The target is a VapC family toxin from a type II toxin-antitoxin system of a Planctomycetota bacterium. Its binding site is mostly helical, and the binder is a 66-residue minibinder.

Target sequence: MKLYIETSVPNMLYADDAPEKRRVTEVFFEWLDVCAHELFVSAVVAEEIGRAGEPKRTRMRRALEGVRVRTLSMTAQARQIARVYVEAGIVPVRYRNDAAHVAVAVWHRMDVVVSWNMEHLVKVSRIERFNQVNAVLGLPPIRIHTPEEVIDL

Starting binder: LAMVEVANQVHDKLSTMPEAGVKALARQKMNAKAAKAKSDELLEYYRSQGRALLLAIEFLFDQMNQ

Predicted starting complex, target first:
Amino acid sequence: MKLYIETSVPNMLYADDAPEKRRVTEVFFEWLDVCAHELFVSAVVAEEIGRAGEPKRTRMRRALEGVRVRTLSMTAQARQIARVYVEAGIVPVRYRNDAAHVAVAVWHRMDVVVSWNMEHLVKVSRIERFNQVNAVLGLPPIRIHTPEEVIDL
Amino acid sequence: LAMVEVANQVHDKLSTMPEAGVKALARQKMNAKAAKAKSDELLEYYRSQGRALLLAIEFLFDQMNQ
């Protein structure tokens, strides 16, 4: 499969307030080293990591460099799709980067978005709305799962 | 044939957008200030749905012209 790793995943490695999710995420990165899947991030992920303070920014970059990720570009088409998601009200405008993650993944034909963002991404009602818009745009559906769920696929 | 399918999808989306907003407004009893704030929110909702639809049409036309 083609797996898109959203910023909340590497960020969880350094979350002191969620030790159970942190441990699951450590197992997930170990699994990524040996899995047969193709792994991706995007310019949106790079931008979000770049806004983090040190030492977290460097640590997240190293974690992603340790697993064979490729970087997807933010194309004009992906920007158009993200704007449709925001204007359709799938996510609030202040969380437009969450829409951008899904748009980049869908445009580049990713199989799964991997995320810990249960408020805006890993949520059945949100996933249904994203895929309703994808169908209107003639785009394939996207799956969105936590790291723990992806290991069991 | 693709243009007809696009037009049908657009029409179906438009046909469902206003109903939820109208029902929400009809079910609320508000003082004059709260009623205006709710009316402004509802108007922005419809404008936002209209912008989404126009952006979707633009995307589909751009894909057909590639």
């Amino acid at each position: 499969m083609k797996l898109y790793i959203e910023t909340s995943v590497p960020n969880m490695l350094y979350a002191d307030d969620a030790p159970e999710k942190r441990r699951v995420t450590e197992v997930f990165f170990e699994w990524l080293d040996v899995c047969a899947h193709e792994l991706f991030v995007s310019a949106v992920v790079a931008e979000e990591i770049g806004r983090a303070g040190e030492p977290k920014r460097t640590r997240m970059r190293r974690a992603l460099e340790g697993v064979r990720v490729r970087t997807l570009s933010m194309t004009a088409q992906a920007r158009q799709i993200a704007r449709v998601y925001v204007e359709a009200g799938i996510v609030p405008v202040r969380y437009r980067n969450d829409a951008a993650h899904v748009a980049v993944a869908v445009w580049h034909r990713m199989d799964v978005v991997v995320s810990w963002n249960m408020e805006h991404l890993v949520k059945v009602s949100r996933i249904e709305r994203f895929n309703q818009v994808n169908a209107v745009l003639g785009l394939p559906p996207i799956r969105i799962h936590t790291p723990e769920e992806v290991i069991d696929l | 044939l693709a243009m007809v399918e696009v037009a049908n999808q657009v029409h179906d989306k438009l046909s469902t957008m206003p109903e939820a907003g109208v029902k929400a407004l009809a079910r609320q009893k508000m003082n004059a200030k709260a009623a205006k704030a709710k009316s402004d929110e509802l108007l922005e909702y419809y404008r936002s749905q209209g912008r989404a639809l126009l952006l979707a049409i633009e995307f589909l036309f751009d894909q057909m012209n590639q």

The site brings together the target's stretch from Gln77 to Ile90, Trp107, and a second stretch from Arg129 to Leu139, mixing hydrophobic side chains with polar ones. The starting binder lays its third helix against this surface. Residues numbered up to 66 below are the binder's, and all higher numbers are the target's.

Every structure here is computed, and every outcome comes from comparing predicted interfaces, not from measurement. Each trial makes its swaps in the baseline, the best design so far, and they carry forward only if they improve on it.

## Trial 1: A52G+E58N

In the binder's third helix, Ala52 rests against target Glu87 and Ala88, while Glu58 only grazes Gln80. For A52G+E58N, predicted binding to the target is much lower. No reliable bound arrangement emerges. Glycine removes a packing methyl group and tends to loosen helices, a plausible cause, although E58N may contribute.

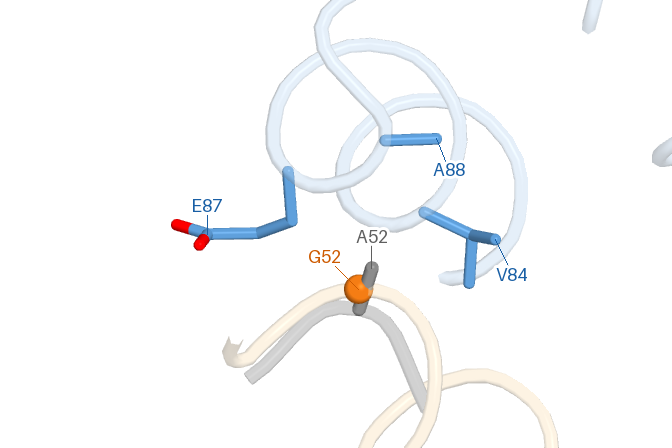
A52G beside target Val84, Glu87 and Ala88, with the old side chain in gray, the new residue in orange and the target's residues in blue. The close-ups each come from a single predicted structure, whose polar contacts are dashed; only those that persist from model to model count as bonds in the text.

## Trial 2: S48R+A56L

Binder Ser48 hydrogen-bonds to target Glu87, including its backbone, and Ala56 lightly brushes Val84 and Leu137. For the S48R+A56L variant, the computed affinity declines sharply. The binder cannot be placed with confidence. Leucine may be too bulky for the space over Val84, but this pair alone cannot separate the two swaps.

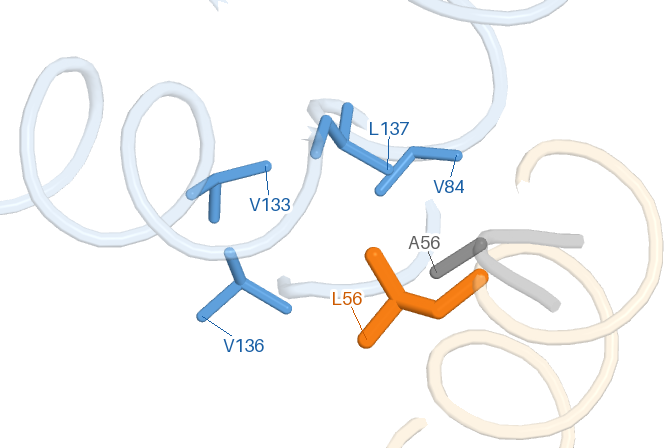
A56L with target Val84, Val133, Val136 and Leu137.

## Trial 3: L60V+Q66H

Binder Leu60 lies against target Leu137, and the terminal Gln66 just reaches Gln77. Binding-wise, the L60V+Q66H variant is predicted to be impaired. Val60 still meets Leu137, while His66 makes no lasting contact. Valine is shorter and less suited to a helix than leucine, so it may hold the same contact less well.

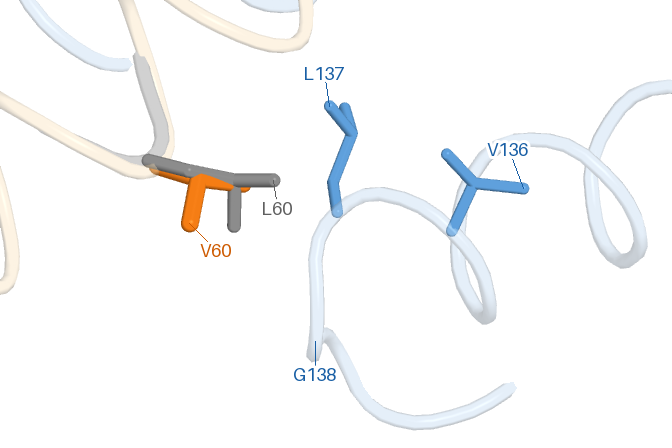
L60V near target Val136, Leu137 and Gly138.

## Trial 4: L55D+L60F

Two leucines of the third helix change: Leu55, which packs against target Arg83 and Glu87, and Leu60, which touches Leu137. With L55D+L60F, the binder's modelled affinity falls steeply. No dependable complex is found. Aspartate would put a negative charge near Glu87 and give up hydrophobic packing, while phenylalanine may crowd Leu137.

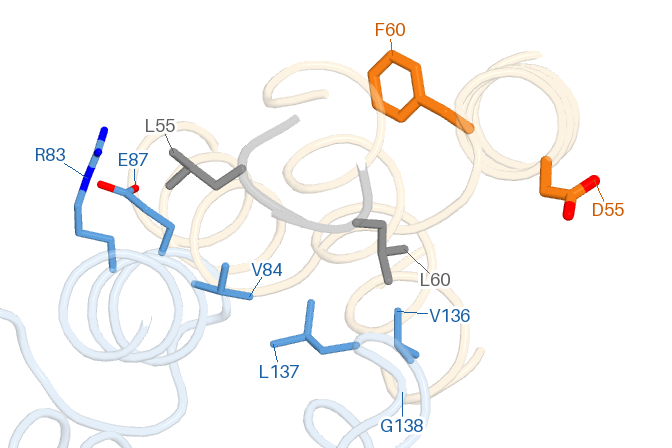
L55D+L60F laid onto the earlier design's pose, with target Arg83, Glu87 and Leu137 among the residues drawn.

## Trial 5: G21D+S48R

Gly21, in the binder's second helix, has no regular partner on the target, whereas Ser48 hydrogen-bonds to Glu87. Think of G21D+S48R as a large upgrade to predicted binding. Both swaps enter the baseline.

Arg48 now hydrogen-bonds to the backbone of target Val86, and Asp21 stays out of the interface. The first helix also gains contacts, with Val4 against Gln132 and Val136, and Ala7 against Val136. Arginine's reach may let the binder settle differently, or replacing glycine may steady the fold, so neither swap can claim the gain alone. Since S48R is tolerated here, A56L becomes the likelier culprit in trial 2.

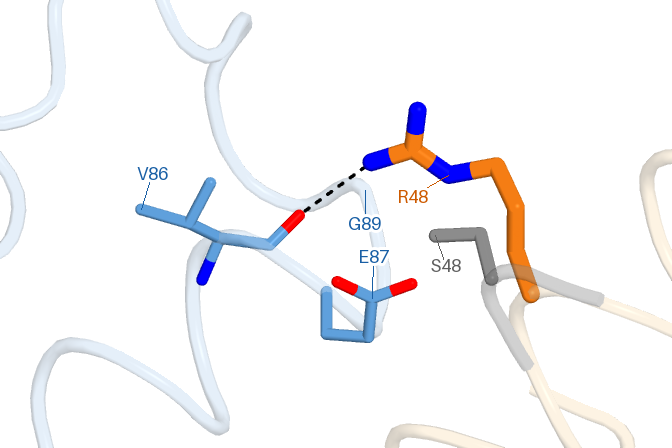
S48R beside target Val86, Glu87 and Gly89.

## Trial 6: L1M+V10I

Leu1, at the binder's N-terminus, leans on target Arg129, while Val10 in the first helix has no consistent target contact. For L1M+V10I, binding to the target is computed to be higher, and this variant becomes the baseline. Met1 keeps Arg129 and adds Gln132 and Val133, perhaps because its flexible, unbranched chain follows the surface better. Ile10 remains off the interface, though an indirect contribution is possible.

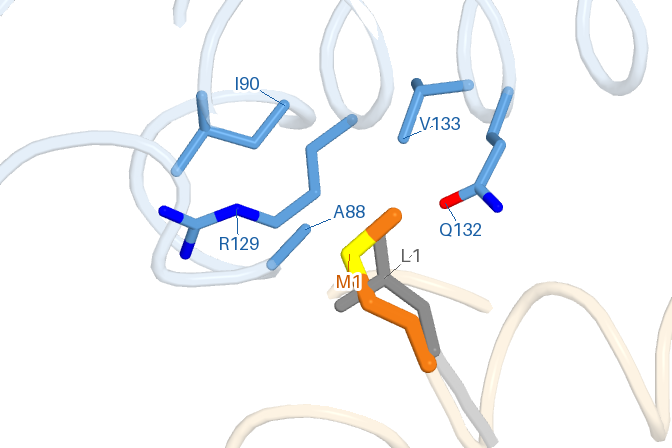
L1M among target Ala88, Ile90, Arg129, Gln132 and Val133.

## Trial 7: V4T+L55R

Binder Val4 sits on target Gln132 and Val136, and Leu55 on Arg83 and Glu87. For the V4T+L55R variant, the expected affinity declines greatly. The prediction settles on no trustworthy placement. Both swaps make a packing residue more polar: threonine brings a hydroxyl toward Val136, and arginine may be repelled by Arg83. Together with trial 4, this suggests that position 55 suits neither charge.

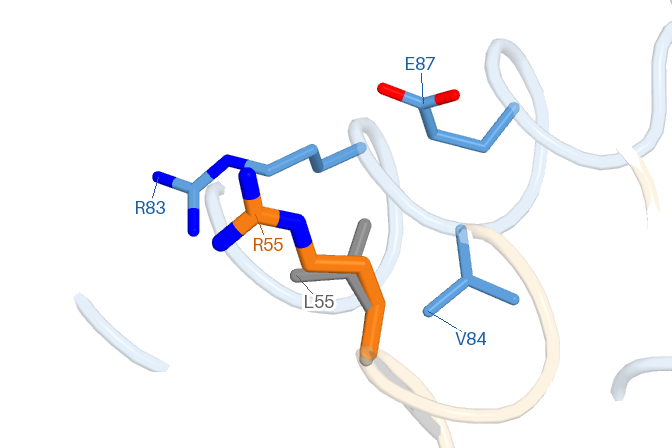
L55R with target Arg83, Val84 and Glu87.

## Trial 8: V4I+R51I

Binder Val4 touches Gln132 and Val136, while Arg51 both packs against target Glu87 and forms a salt bridge with it. In predicted binding, the V4I+R51I variant is essentially unchanged, so the baseline stays.

Ile4 adds Val133, while Met1 trades Val133 for Ala88. Ile51 still touches Glu87, and Arg48 takes over the salt bridge. The interface seems to redistribute its contacts, which could explain why losing Arg51 carries no evident cost.

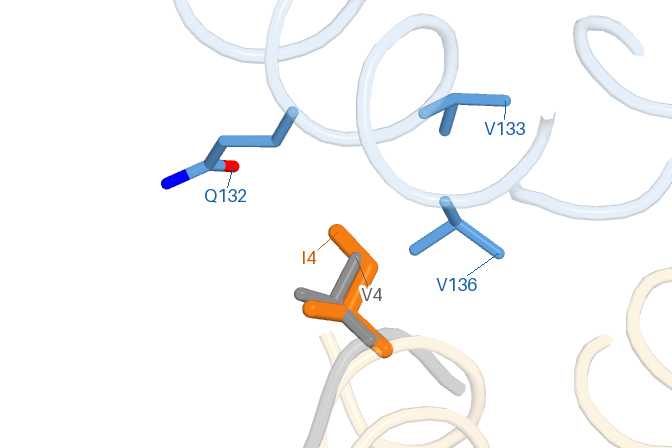
V4I beside target Gln132, Val133 and Val136.

## Trial 9: R48H+F59Q

Binder Arg48 bonds to the Val86 backbone, and Phe59 nestles among target Gln77, Gln80, Ile81, Trp107, Leu137 and Leu139. Once the binder is modified through R48H+F59Q, its predicted affinity falls a long way. Its position on the target becomes uncertain. Glutamine is probably a poor substitute for an aromatic ring in this largely hydrophobic pocket, and histidine may not reach Val86.

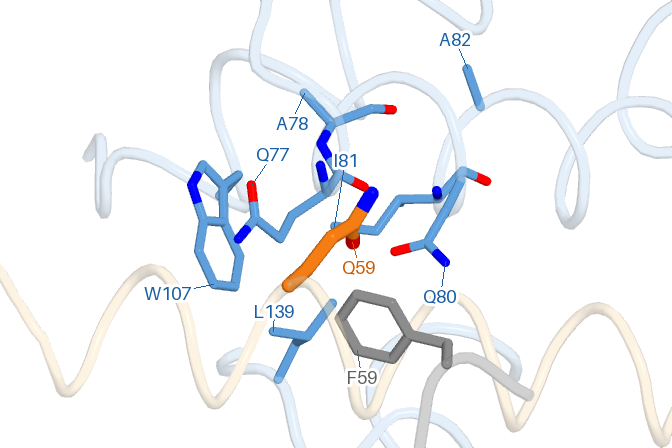
F59Q laid onto the earlier design's pose, with target residues including Gln77, Gln80, Ile81, Trp107 and Leu139.

## Trial 10: R48A+L55I

These swaps replace Arg48, the partner of target Val86, and Leu55, which lies over Arg83 and Glu87. Think of R48A+L55I as roughly neutral for modelled binding, and neither swap is kept.

Ala48 merely skims Glu87. Ile55 packs against Arg83 and Val84, Ala56 settles onto Val84, and Asp62 loses its hydrogen bond to Gln80. Arg48 thus appears dispensable in this setting, possibly because added packing on Val84 compensates.

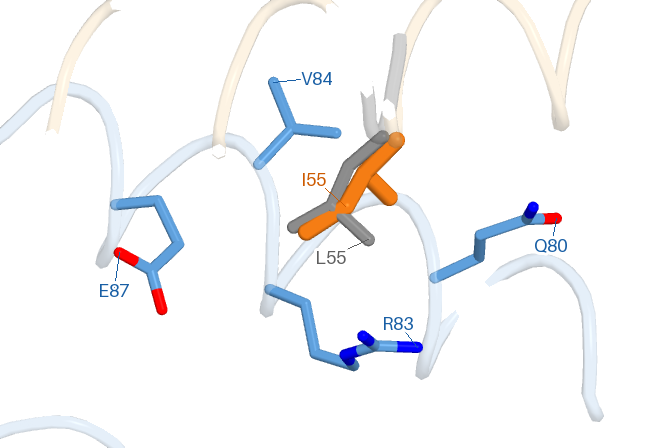
L55I with target Gln80, Arg83, Val84 and Glu87.

## Trial 11: F59R+Q63L

Binder Phe59 fills the pocket beside target Trp107, and Gln63, a helical turn later, rests on that tryptophan. For F59R+Q63L, computed binding is far lower. The binder adopts a different pose, in which Arg59 touches only Gln80. Leu63 meets Ala76, Gln77 and Gln80, with a backbone hydrogen bond to Gln77. The pocket likely disfavors a buried charge, and the new contacts do not seem to repay its loss.

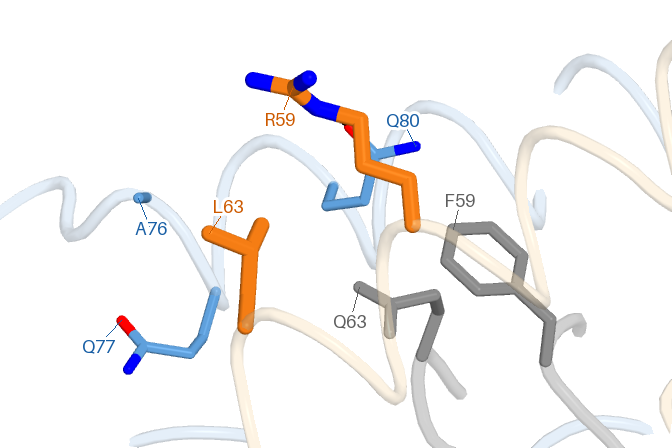
F59R+Q63L with target Ala76, Gln77 and Gln80, the old binder laid onto the new pose.

## Trial 12: M1W+Q63M

Binder Met1 lies across target Arg129, Gln132 and Val133, and Gln63 touches Trp107. For the M1W+Q63M variant, the predicted affinity declines markedly. Trp1 finds no stable contact, while Met63 stays on Trp107. Target Gln80 loses its hydrogen bond with Asp62 and gains one with the Leu55 backbone. A rigid indole may be unable to fit where methionine does.

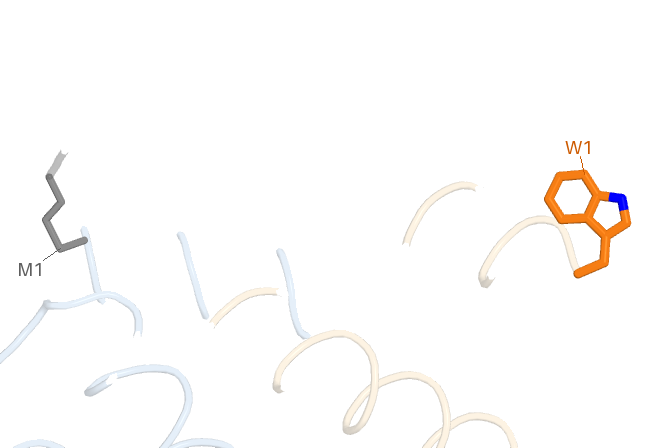
M1W, the old binder laid onto the new pose, with no target residue near enough to draw.

## Trial 13: A56K+Q63E

Binder Ala56 is in faint contact with target Val84, Val136 and Leu137, and Gln63 packs against Trp107. Binding-wise, the A56K+Q63E variant is expected to be severely impaired. No convincing bound structure results. Lysine would force a long, charged chain into a tight hydrophobic spot. As in trial 2, position 56 seems to need a small residue, though Glu63 may also cost something.

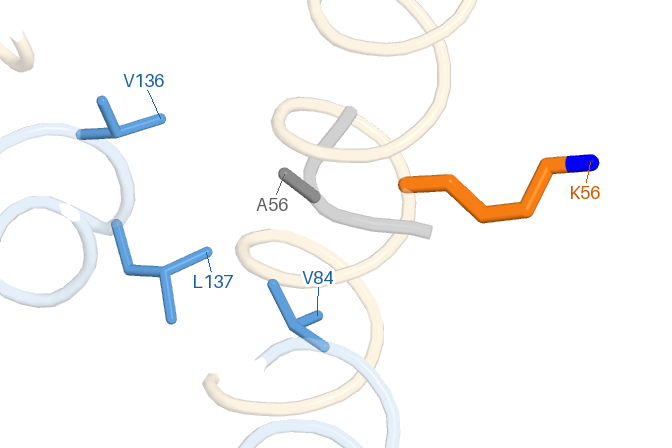
A56K laid onto the earlier design's pose, beside target Val84, Val136 and Leu137.

## Trial 14: M1R+L60Y

Binder Met1 covers target Arg129, Gln132 and Val133, and Leu60 meets Leu137. With M1R+L60Y, the binder's computed affinity falls heavily. Neither new residue keeps hold of the target. Val4 also leaves Val136, and the bond between Asp62 and Gln80 disappears. Repulsion between Arg1 and Arg129 is plausible, as is a poor fit for the tyrosine ring.

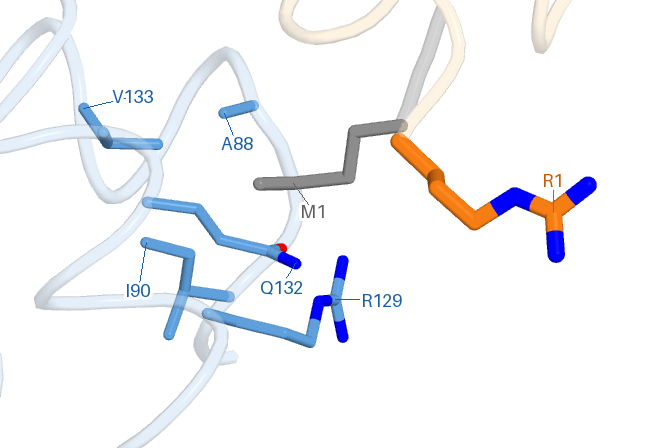
M1R with target Ala88, Ile90, Arg129, Gln132 and Val133.

## Trial 15: F59V+D62Q

Binder Phe59 occupies the pocket lined by target Ile81, Trp107, Leu137 and Leu139, while Asp62 hydrogen-bonds to Gln80. Think of F59V+D62Q as a major downgrade to predicted binding. The complex has no well-defined arrangement. Valine is hydrophobic but probably too short to fill the pocket, and glutamine may not reproduce the aspartate's bond.

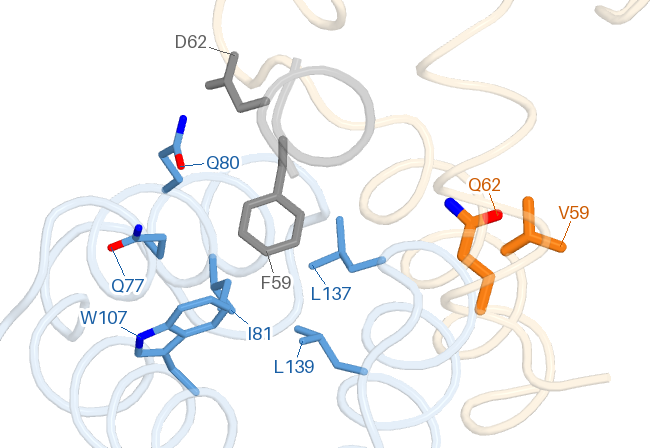
F59V+D62Q laid onto the earlier design's pose, with target Gln77, Gln80, Ile81, Trp107, Leu137 and Leu139.

## Trial 16: V22I+E44K

Neither Val22, in the binder's second helix, nor Glu44, in its third, touches the target consistently. For V22I+E44K, modelled binding is much lower. The new residues also stay clear of the target, but Met1 loses Arg129. The contacts do not explain so large a drop.

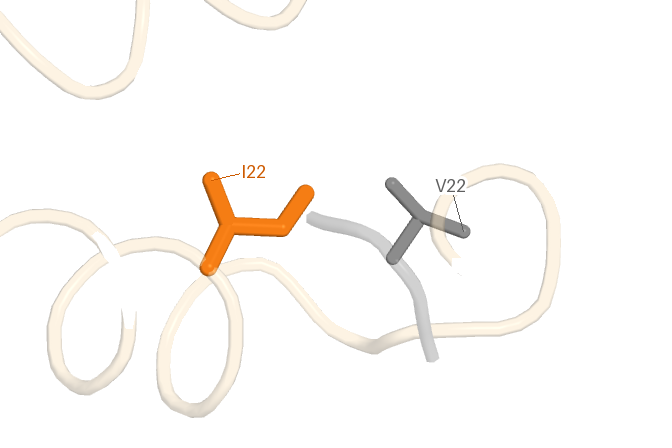
V22I, the old binder laid onto the new pose, with no target residue within drawing range.

## Trial 17: A52L+F59Q

Binder Ala52 fits against target Glu87 and Ala88, and Phe59 sits in its pocket by Trp107. For the A52L+F59Q variant, the predicted affinity declines drastically. No binding mode can be assigned reliably. Leucine may overfill the space at 52, but F59Q also features in the large loss of trial 9 and could be sufficient by itself.

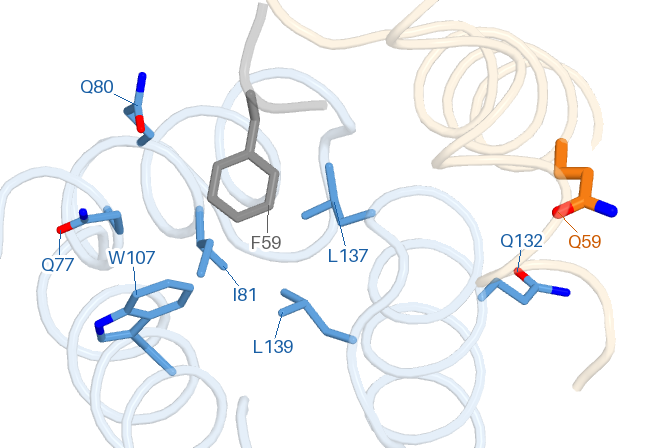
F59Q laid onto the earlier design's pose, with target residues including Ile81, Trp107, Leu137 and Leu139.

## The best design and its lessons

The best design is that of trial 6. It carries L1M+V10I+G21D+S48R, has a confidently modelled interface, and is predicted to bind far better than the start.

Final binder: MAMVEVANQIHDKLSTMPEADVKALARQKMNAKAAKAKSDELLEYYRRQGRALLLAIEFLFDQMNQ

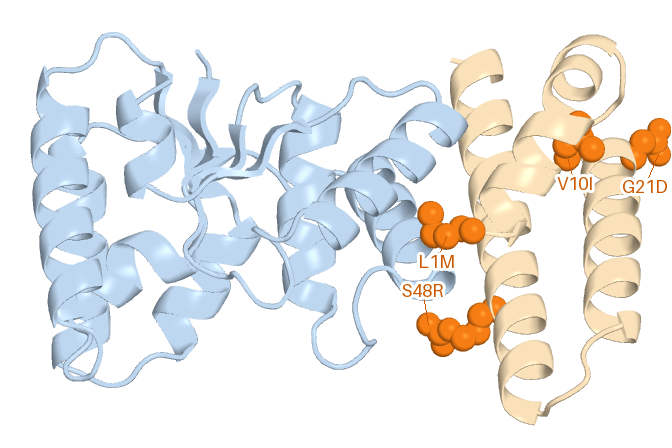
The whole final complex, with the target pale blue, the binder pale orange and the side chains that differ from the start as orange spheres.

Because the swaps come in pairs, preferences at single positions are inferences. The predictions favor a third helix anchored by a large hydrophobic side chain, Phe59, in the target pocket around Ile81, Trp107, Leu137 and Leu139. Around it they favor alanine at 52 and 56, leucine or isoleucine at 55, and leucine at 60. Asp62 and Gln63 complete this end against Gln80 and Trp107.

Toward the other end of the helix, polar side chains meet the target. Arg48 and Gln49 bond to the backbones of Val86 and Ala88, and Arg51 pairs with Glu87. This region looks more forgiving, since each arginine is replaced in a neutral variant that keeps the other. A second patch, on target Arg129 to Val136, favors modest hydrophobic residues: methionine at 1, valine or isoleucine at 4, and the existing alanine at 7.

The predictions argue against small or polar residues at 59, charge at 55, bulk at 56, glycine or leucine at 52, valine or aromatic rings at 60, and tryptophan or arginine at 1. They also counsel care away from the interface, where swaps such as V22I+E44K can be costly without touching the target.